# Side-chain substitutions in a minibinder against a ribonuclease HI family protein

A binder for this site must reconcile opposing chemistries: exposed aromatic and sulfur-containing side chains lie among basic loops and a cluster of carboxylates. The target is a ribonuclease HI family protein from the TACK group of archaea, and the binder is a 90-residue miniprotein.

Target sequence: MRVTVYVDGLCEPFNREGLATYGFVVYIDGSKVHEGCGVVGSGRGFSNNVAEYSGLVAALVYLLERGLEKEEVTVRTDSMLVANQMSGRWRVKGGLYLSRYIEAEKLARNFPKLRVEWVPREENWEADSLSREAYEDHRAKNGPPARYRRHG

Starting binder sequence: QNEFRFTKAQKKLIRLFIRLVRLYQKIVKKYGKDSPEAKRFLAFLDAFQKALNALLGGNGNLNIDFDDDDELDDLQKFVDSAPDADDDDQ

Computed backbone of the complex, before any changes:
């Protein structure tokens, strides 16, 4: 089977101090089989890159839970940083997202045919819509962003 | 394939951004990360990065750690090696 996953993260209104959410969409042989989204957290320490990597982690966990790790898996992201770091082109030293990068790398070891590739933002609209849905739903329930450690 | 391509103007803006981030690092070293000087420049850099991402269009979603020299160096190498989008604009 050929598995394709689109992943996106959102952190608003401010990078490094916002409400961080993610979305992902799973396709198997060209057919959509799953949509996921969630809240990572809110306040200091939550950034766009934290959201991006949290979405990647959530997607890889979903695939492992479905027993799809041995399939041909392509993850698509519009994040320049995630695509380059997961492909080994860029180094990872630190940052707010470091623990989630480490988790993503550990999970990725279970995927012998994994590719992480970049796509333009207009090709990632479904994952973006899902991250925004999680964002708007959280805002409707909790009001403006506040310091928070919740994970969706 | 889905490779990053930048116009010459976009490359110049990314290089300017890198220089501004290095200036921020010097401000932090001189005044401290929690100083008014560093906080004001960080706000400027956040706004600059947001505007830069808008100007990058479909390639936009550059979010680097301003404190990470390795990310800056890797970004510099990436931009210098990326194909020019202008060369295909006939």
């Amino acid at each position: 089977m050929r598995v394709t996953v689109y992943v996106d993260g959102l952190c608003e209104p401010f990078n490094r101090e916002g409400l961080a959410t993610y979305g992902f969409v799973v396709y198997i042989d060209g057919s959509k089989v799953h949509e996921g989204c969630g809240v990572v957290g809110s306040g200091r320490g939550f950034s766009n890159n934290v959201a991006e990597y949290s979405g990647l982690v959530a997607a890889l966990v979903y695939l492992l839970e479905r027993g799809l790790e041995k399939e041909e898996v392509t993850v698509r992201t519009d994040s320049m940083l995630v695509a380059n770091q997961m492909s080994g082109r860029w180094r990872v030293k630190g940052g707010l997202y470091l623990s989630r990068y480490i988790e993503a790398e550990k999970l990725a070891r279970n995927f012998p045919k994994l590719r992480v590739e970049w796509v333009p933002r207009e090709e990632n609209w479904e994952a973006d819509s899902l991250s925004r849905e999680a964002y708007e739903d959280h805002r409707a329930k909790n009001g403006p962003p506040a310091r928070y450690r919740r994970h969706g | 394939q889905n490779e990053f391509r930048f116009t010459k103007a976009q490359k110049k803006l990314i290089r300017l951004f890198i220089r501004l981030v290095r200036l921020y690092q010097k401000i932090v070293k001189k005044y401290g990360k929690d100083s008014p000087e560093a906080k004001r420049f960080l706000a400027f850099l956040d706004a600059f990065q947001k505007a830069l991402n808008a100007l990058l269009g479909g390639n936009g979603n550059l979010n680097i750690d301003f404190d990470d020299d390795d990310e800056l160096d890797d970004l510099q190498k990436f931009v210098d090696s990326a194909p020019d989008a202008d060369d295909d604009d006939q």

All structures and binding changes described here are computed, not measured. Each candidate carries substitutions in the binder and is compared with the template, the best design up to that point.

## E71P

Binder E71, in a loop, hydrogen-bonds to target Y97. The E71P variant is predicted to bind better and becomes the template. Proline packs against target W90, and binder N61 gains backbone hydrogen bonds with target D78 and M80, while binder residues 58–60 lose contacts with target W118 and R121. A rigid, nonpolar ring plausibly suits the tryptophan and steadies the loop.

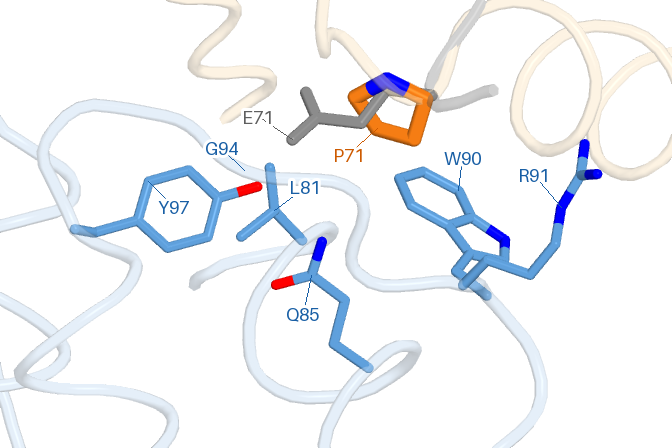
E71P near target L81, W90 and Y97, with the old side chain gray, the new one orange and target residues blue. Throughout, dashed lines are the polar contacts of just the one model drawn; some don't hold up in repeat predictions, and the text doesn't count them.

## N59S/F78E

Binder loop residue N59 makes a backbone hydrogen bond to target W118, and F78, in helix 3, packs against target N84 and W90. The complex bearing N59S/F78E is likely tighter than the template's, and both substitutions are carried forward. S59 only grazes W118, but E78 forms a salt bridge with target R89 while packing on and hydrogen-bonding to W90. Charge pairing may explain the gain, although the two substitutions are not tested apart.

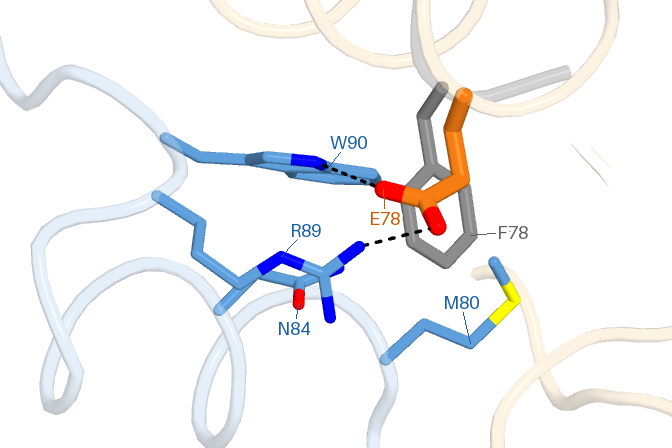
F78E beside target M80, N84, R89 and W90.

## S59N/D74S

Binder S59 brushes target W118. D74, in helix 3, packs on target W90 and engages target R91 through a salt bridge and a hydrogen bond to its backbone. The S59N/D74S mutation sharply compromises predicted affinity and is discarded. The restored N59 still only brushes W118. S74 keeps the packing but loses both links to R91, and binder E78 loses its hold on W90. Removing a carboxylate from this basic loop is the likelier cause.

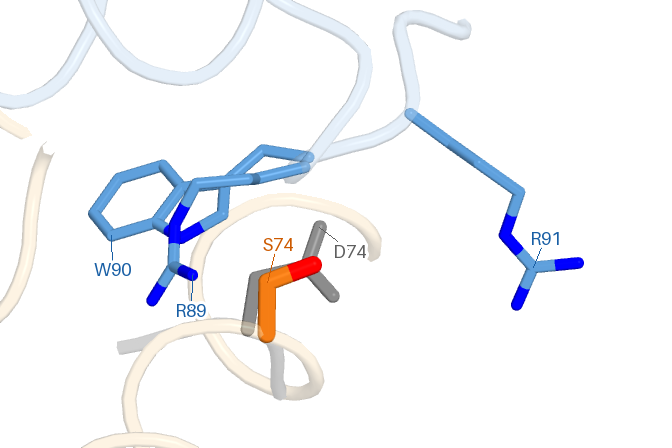
D74S beside target R89, W90 and R91.

## N63L/D68S

In the binder's long loop, N63 hydrogen-bonds to target N48 and, through its backbone, to target N49; D68 has no stable contact. Variant N63L/D68S is predicted to be affinity-lowering and is set aside. Leucine keeps the backbone bond but merely packs on N48, and S68 remains unengaged. The target's amide probably prefers a polar partner, though the lost charge at 68 could contribute.

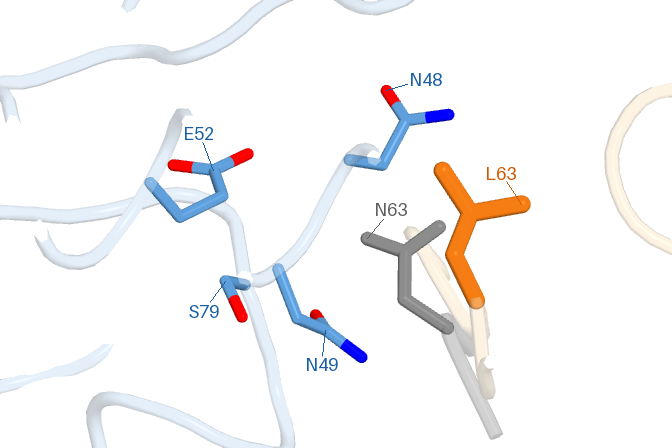
N63L beside target N48, N49, E52 and S79.

## E3K

Binder E3, in the N-terminal loop, has no lasting target contact. Against the template, E3K is predicted to leave binding about the same, and it is not adopted. Lysine also finds no partner, which presumably makes the charge reversal harmless.

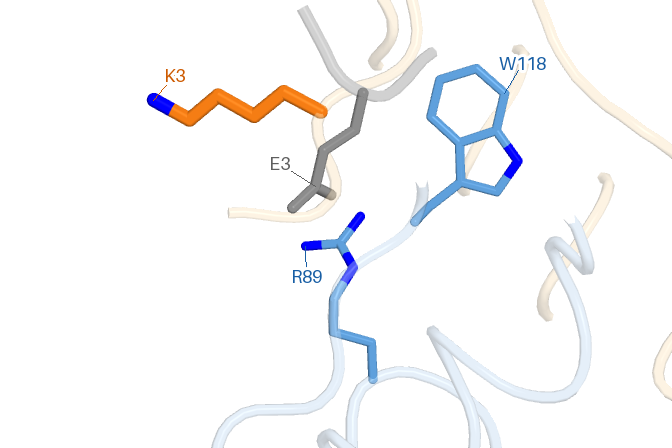
E3K with target R89 and W118.

## K30E

Binder K30 lies in helix 1, away from the target. K30E makes predicted binding essentially no different, so the template stands. Glutamate is likewise out of reach of the target.

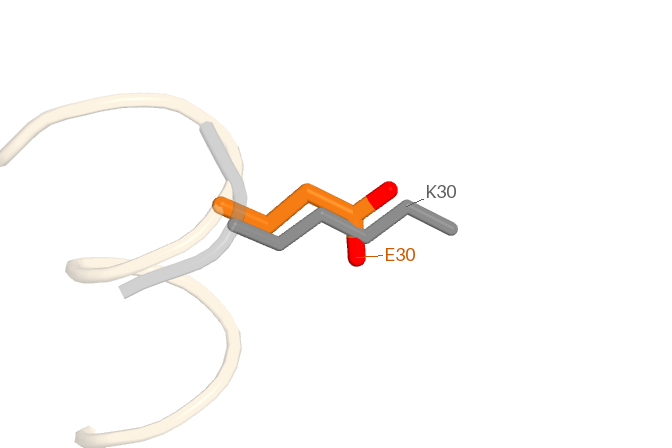
K30E, with no target residue close enough to draw.

## E78R

Binder E78 pairs with target R89 and contacts target W90. The E78R variant is predicted to bind far worse and is dropped. Arginine only skims target N84 and the pose shifts, with binder L75 leaving W90 and binder D74 losing its bond to the target R91 backbone. Repulsion from R89 is a reasonable explanation, and would also explain why neutral phenylalanine was tolerated here.

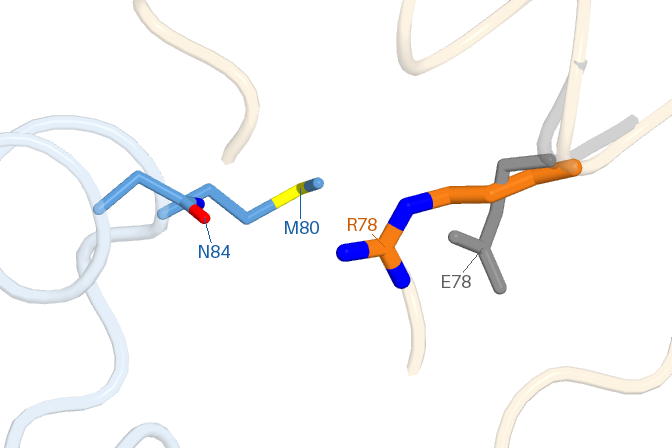
E78R near target M80 and N84, with the old binder laid onto the new pose.

## R40A

Binder R40, in helix 2, makes no steady contact. The complex bearing R40A is likely about as tight as the template's, and arginine is retained. Alanine makes no contact either, suggesting that this side chain contributes little to the interface.

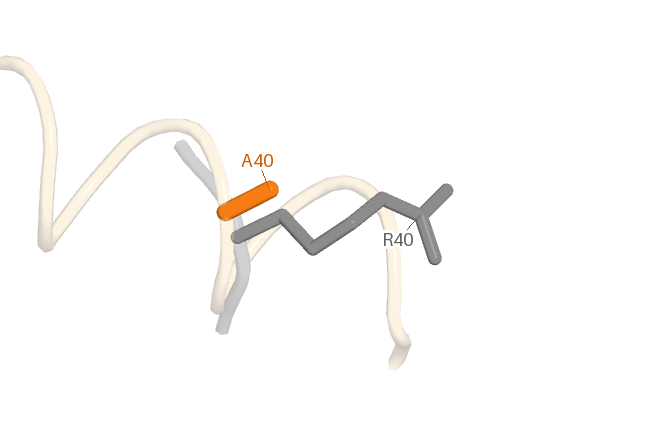
R40A, with no target residue near enough to show.

## D65N

Binder loop residue D65 lightly touches target N15, N49 and Y97. The D65N mutation severely compromises predicted affinity and is rejected. The binder can no longer be placed reliably on the target, so new contacts cannot be assigned. Asparagine preserves size but removes the charge and swaps a hydrogen-bond acceptor for a donor. The carboxylate thus appears to matter more than its light contacts suggest.

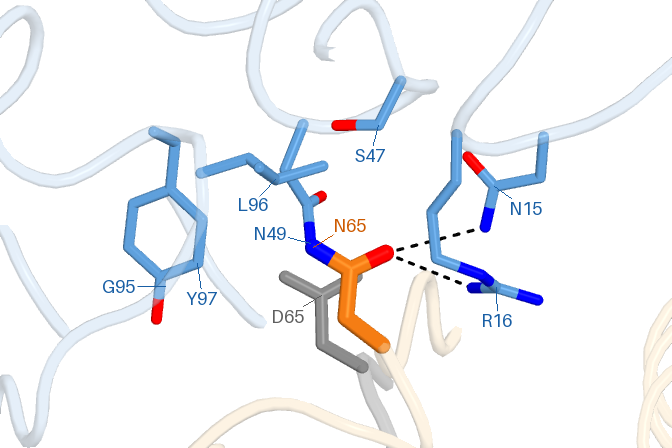
D65N among target N15, R16, S47, N49 and Y97.

## Y24K/Q25R

Binder Y24 and Q25, both in helix 1, do not engage the target. Variant Y24K/Q25R is predicted to be affinity-enhancing and becomes the template. Neither new side chain reaches the target, yet binder D65 now hydrogen-bonds to target S47 and packs on target N49. The effect is presumably indirect, and the contacts do not reveal how it arises or which substitution is responsible.

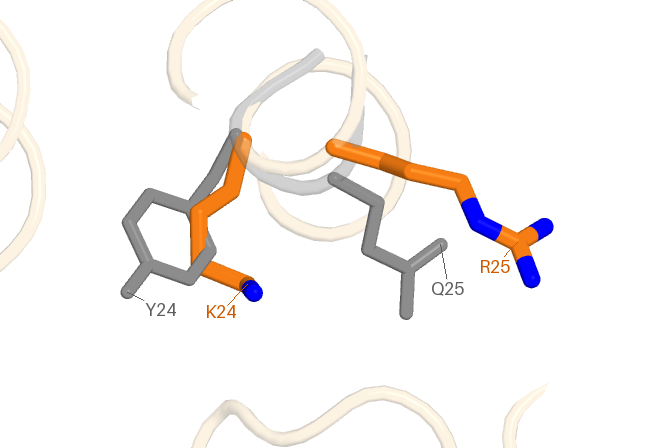
Y24K/Q25R, with no target residue within drawing distance.

## L62K/D69E

In the binder loop, L62 packs on target M80, and D69 on target K93 and G94. Against the template, L62K/D69E is predicted to give a far poorer binder, and it is not kept. Lysine forms salt bridges with target D8, D78 and D128, and E69 moves to target G94 and G95. The pose shifts, costing binder N61 its backbone bond with M80 and binder N2 its contacts with target E117 and W118. The new ion pairs seem not to repay these losses, though E69 may share the blame.

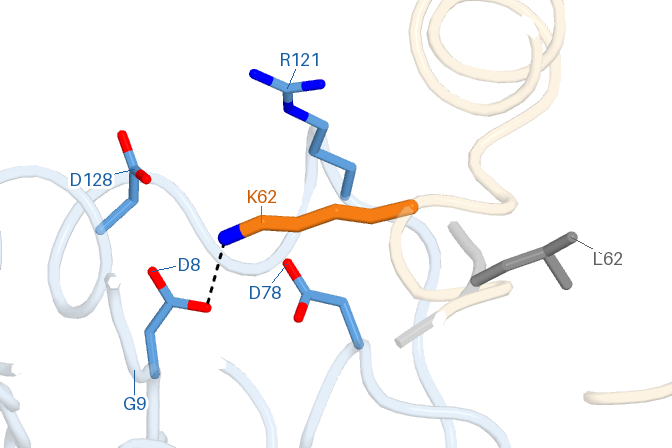
L62K near target D8, D78 and D128, with the old binder laid onto the new pose.

## D46E/N61D

Binder D46, in helix 2, forms a salt bridge with target R16, while loop residue N61 hydrogen-bonds to the backbones of target D78 and M80. D46E/N61D makes predicted binding weaker, leaving the template in place. The longer E46 loses R16 and only grazes target F14 and N15. D61 keeps the M80 bond and pairs with target R121, but sits close to the like-charged D78. Either the broken salt bridge or this repulsion could be responsible.

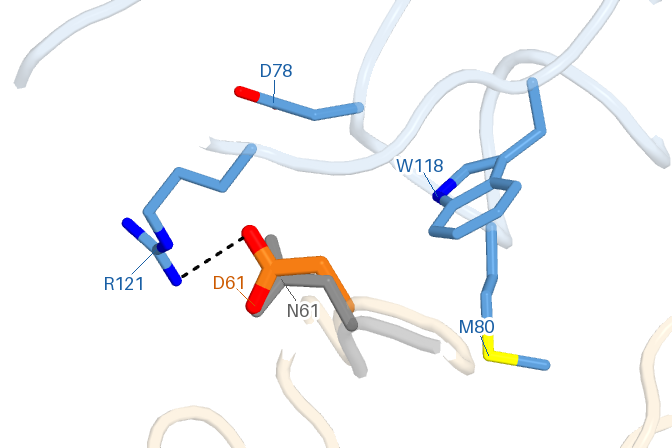
N61D beside target D78, M80, W118 and R121.

## A54P/F66R

Binder A54, in helix 2, brushes target R121, and loop residue F66 brushes target R16. The A54P/F66R variant is predicted to bind much worse and is dropped. P54 has no stable contact, and R66 skims target N15 and R16. Binder D67 replaces D46 as the partner of R16, and binder E78 loses its hydrogen bond to target W90. Proline may distort the helix, and a new cation near R16 may also be unfavorable.

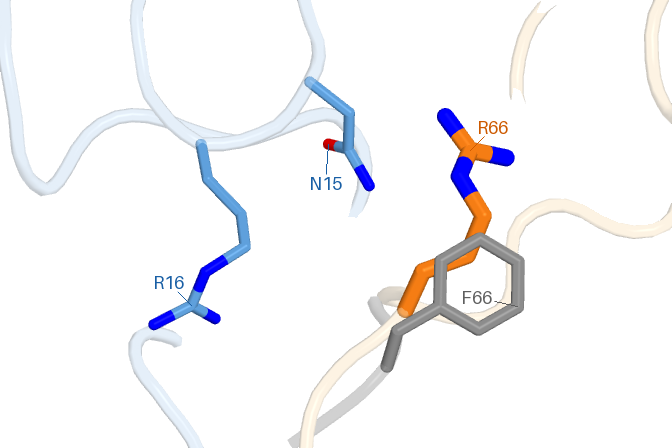
F66R beside target N15 and R16.

## L42A

Binder L42, in helix 2, makes only glancing contact with target R16. The complex bearing L42A is likely far looser than the template's, so leucine stays. Alanine loses that contact, while binder D74 gains a salt bridge with target R91. These changes hardly explain so large an effect; leucine may support the binder's own packing.

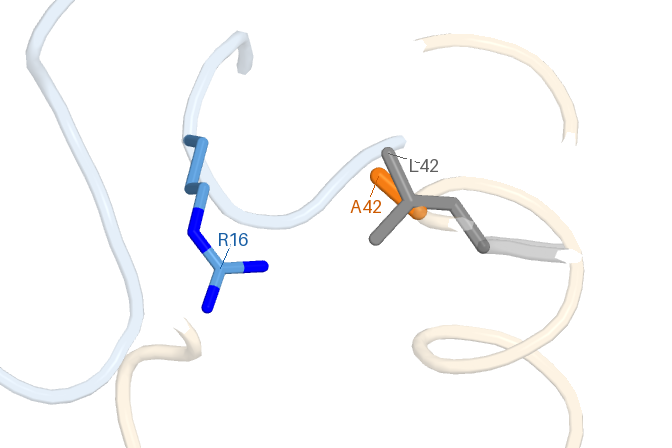
L42A beside target R16.

## G60V/D69P

Binder loop residue G60 lightly touches target M80 and W118, and D69 packs on target K93 and G94. The G60V/D69P mutation compromises predicted affinity and is not carried forward. Valine packs on M80, but P69 loses its target contacts and binder N2 no longer packs on target E117. Both substitutions restrict the backbone, which may hinder the loop's fit.

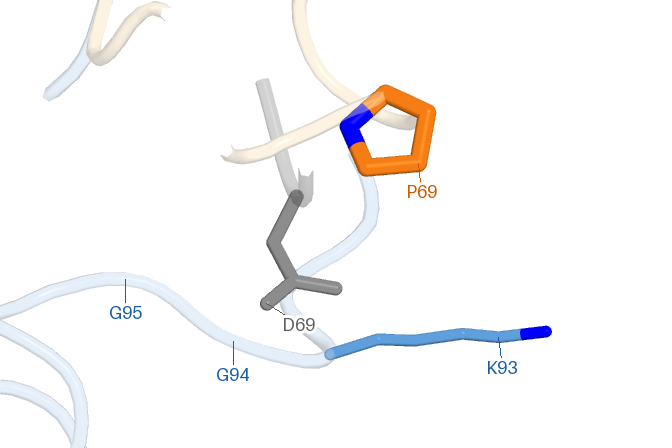
D69P near target K93, G94 and G95.

## The resulting design and the demands of the site

The best design is the template established by Y24K/Q25R, which also carries E71P and N59S/F78E. It is predicted to bind far better than the starting binder, with a confidently modelled interface.

Final binder sequence: QNEFRFTKAQKKLIRLFIRLVRLKRKIVKKYGKDSPEAKRFLAFLDAFQKALNALLGGSGNLNIDFDDDDPLDDLQKEVDSAPDADDDDQ

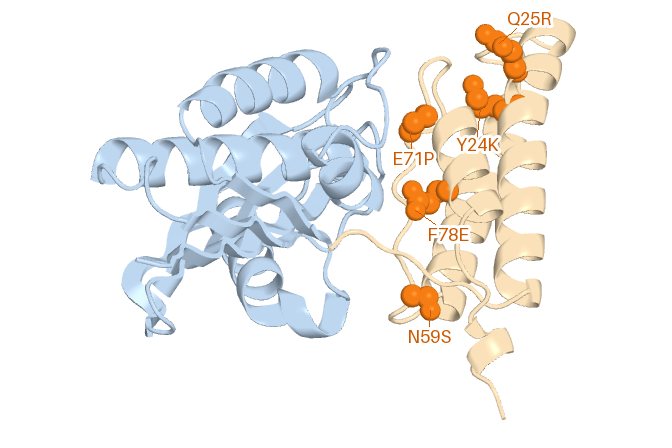
The final complex, with the target pale blue, the binder pale orange and side chains that differ from the start as orange spheres.

The predictions favor nonpolar packing against the target's exposed hydrophobic residues: binder F4 on M80 and W118, L62 on M80, P71 on L81 and W90, and L75 on W90. Around these they favor carboxylates, with binder D74 and E78 at the target's R89–R91 loop, D46 opposite target R16, and D65 hydrogen-bonding to target N15, S47 and N49. Neutral amides supply further hydrogen bonds: binder N2 to the target's V116–W118 strand, N61 to the backbone at target D78 and M80, and N63 to target N48 and N49.

The clearest changes to avoid, each tested alone, are a positive charge at binder position 78, neutralizing D65 and truncating L42. Paired substitutions also caution against removing the D74 carboxylate, placing charges at 61 or 62, making 63 nonpolar, and introducing proline at 54 or 69. Binder positions 3, 30 and 40 tolerate the changes tried, whereas the basic pair at 24 and 25 is favored without touching the target.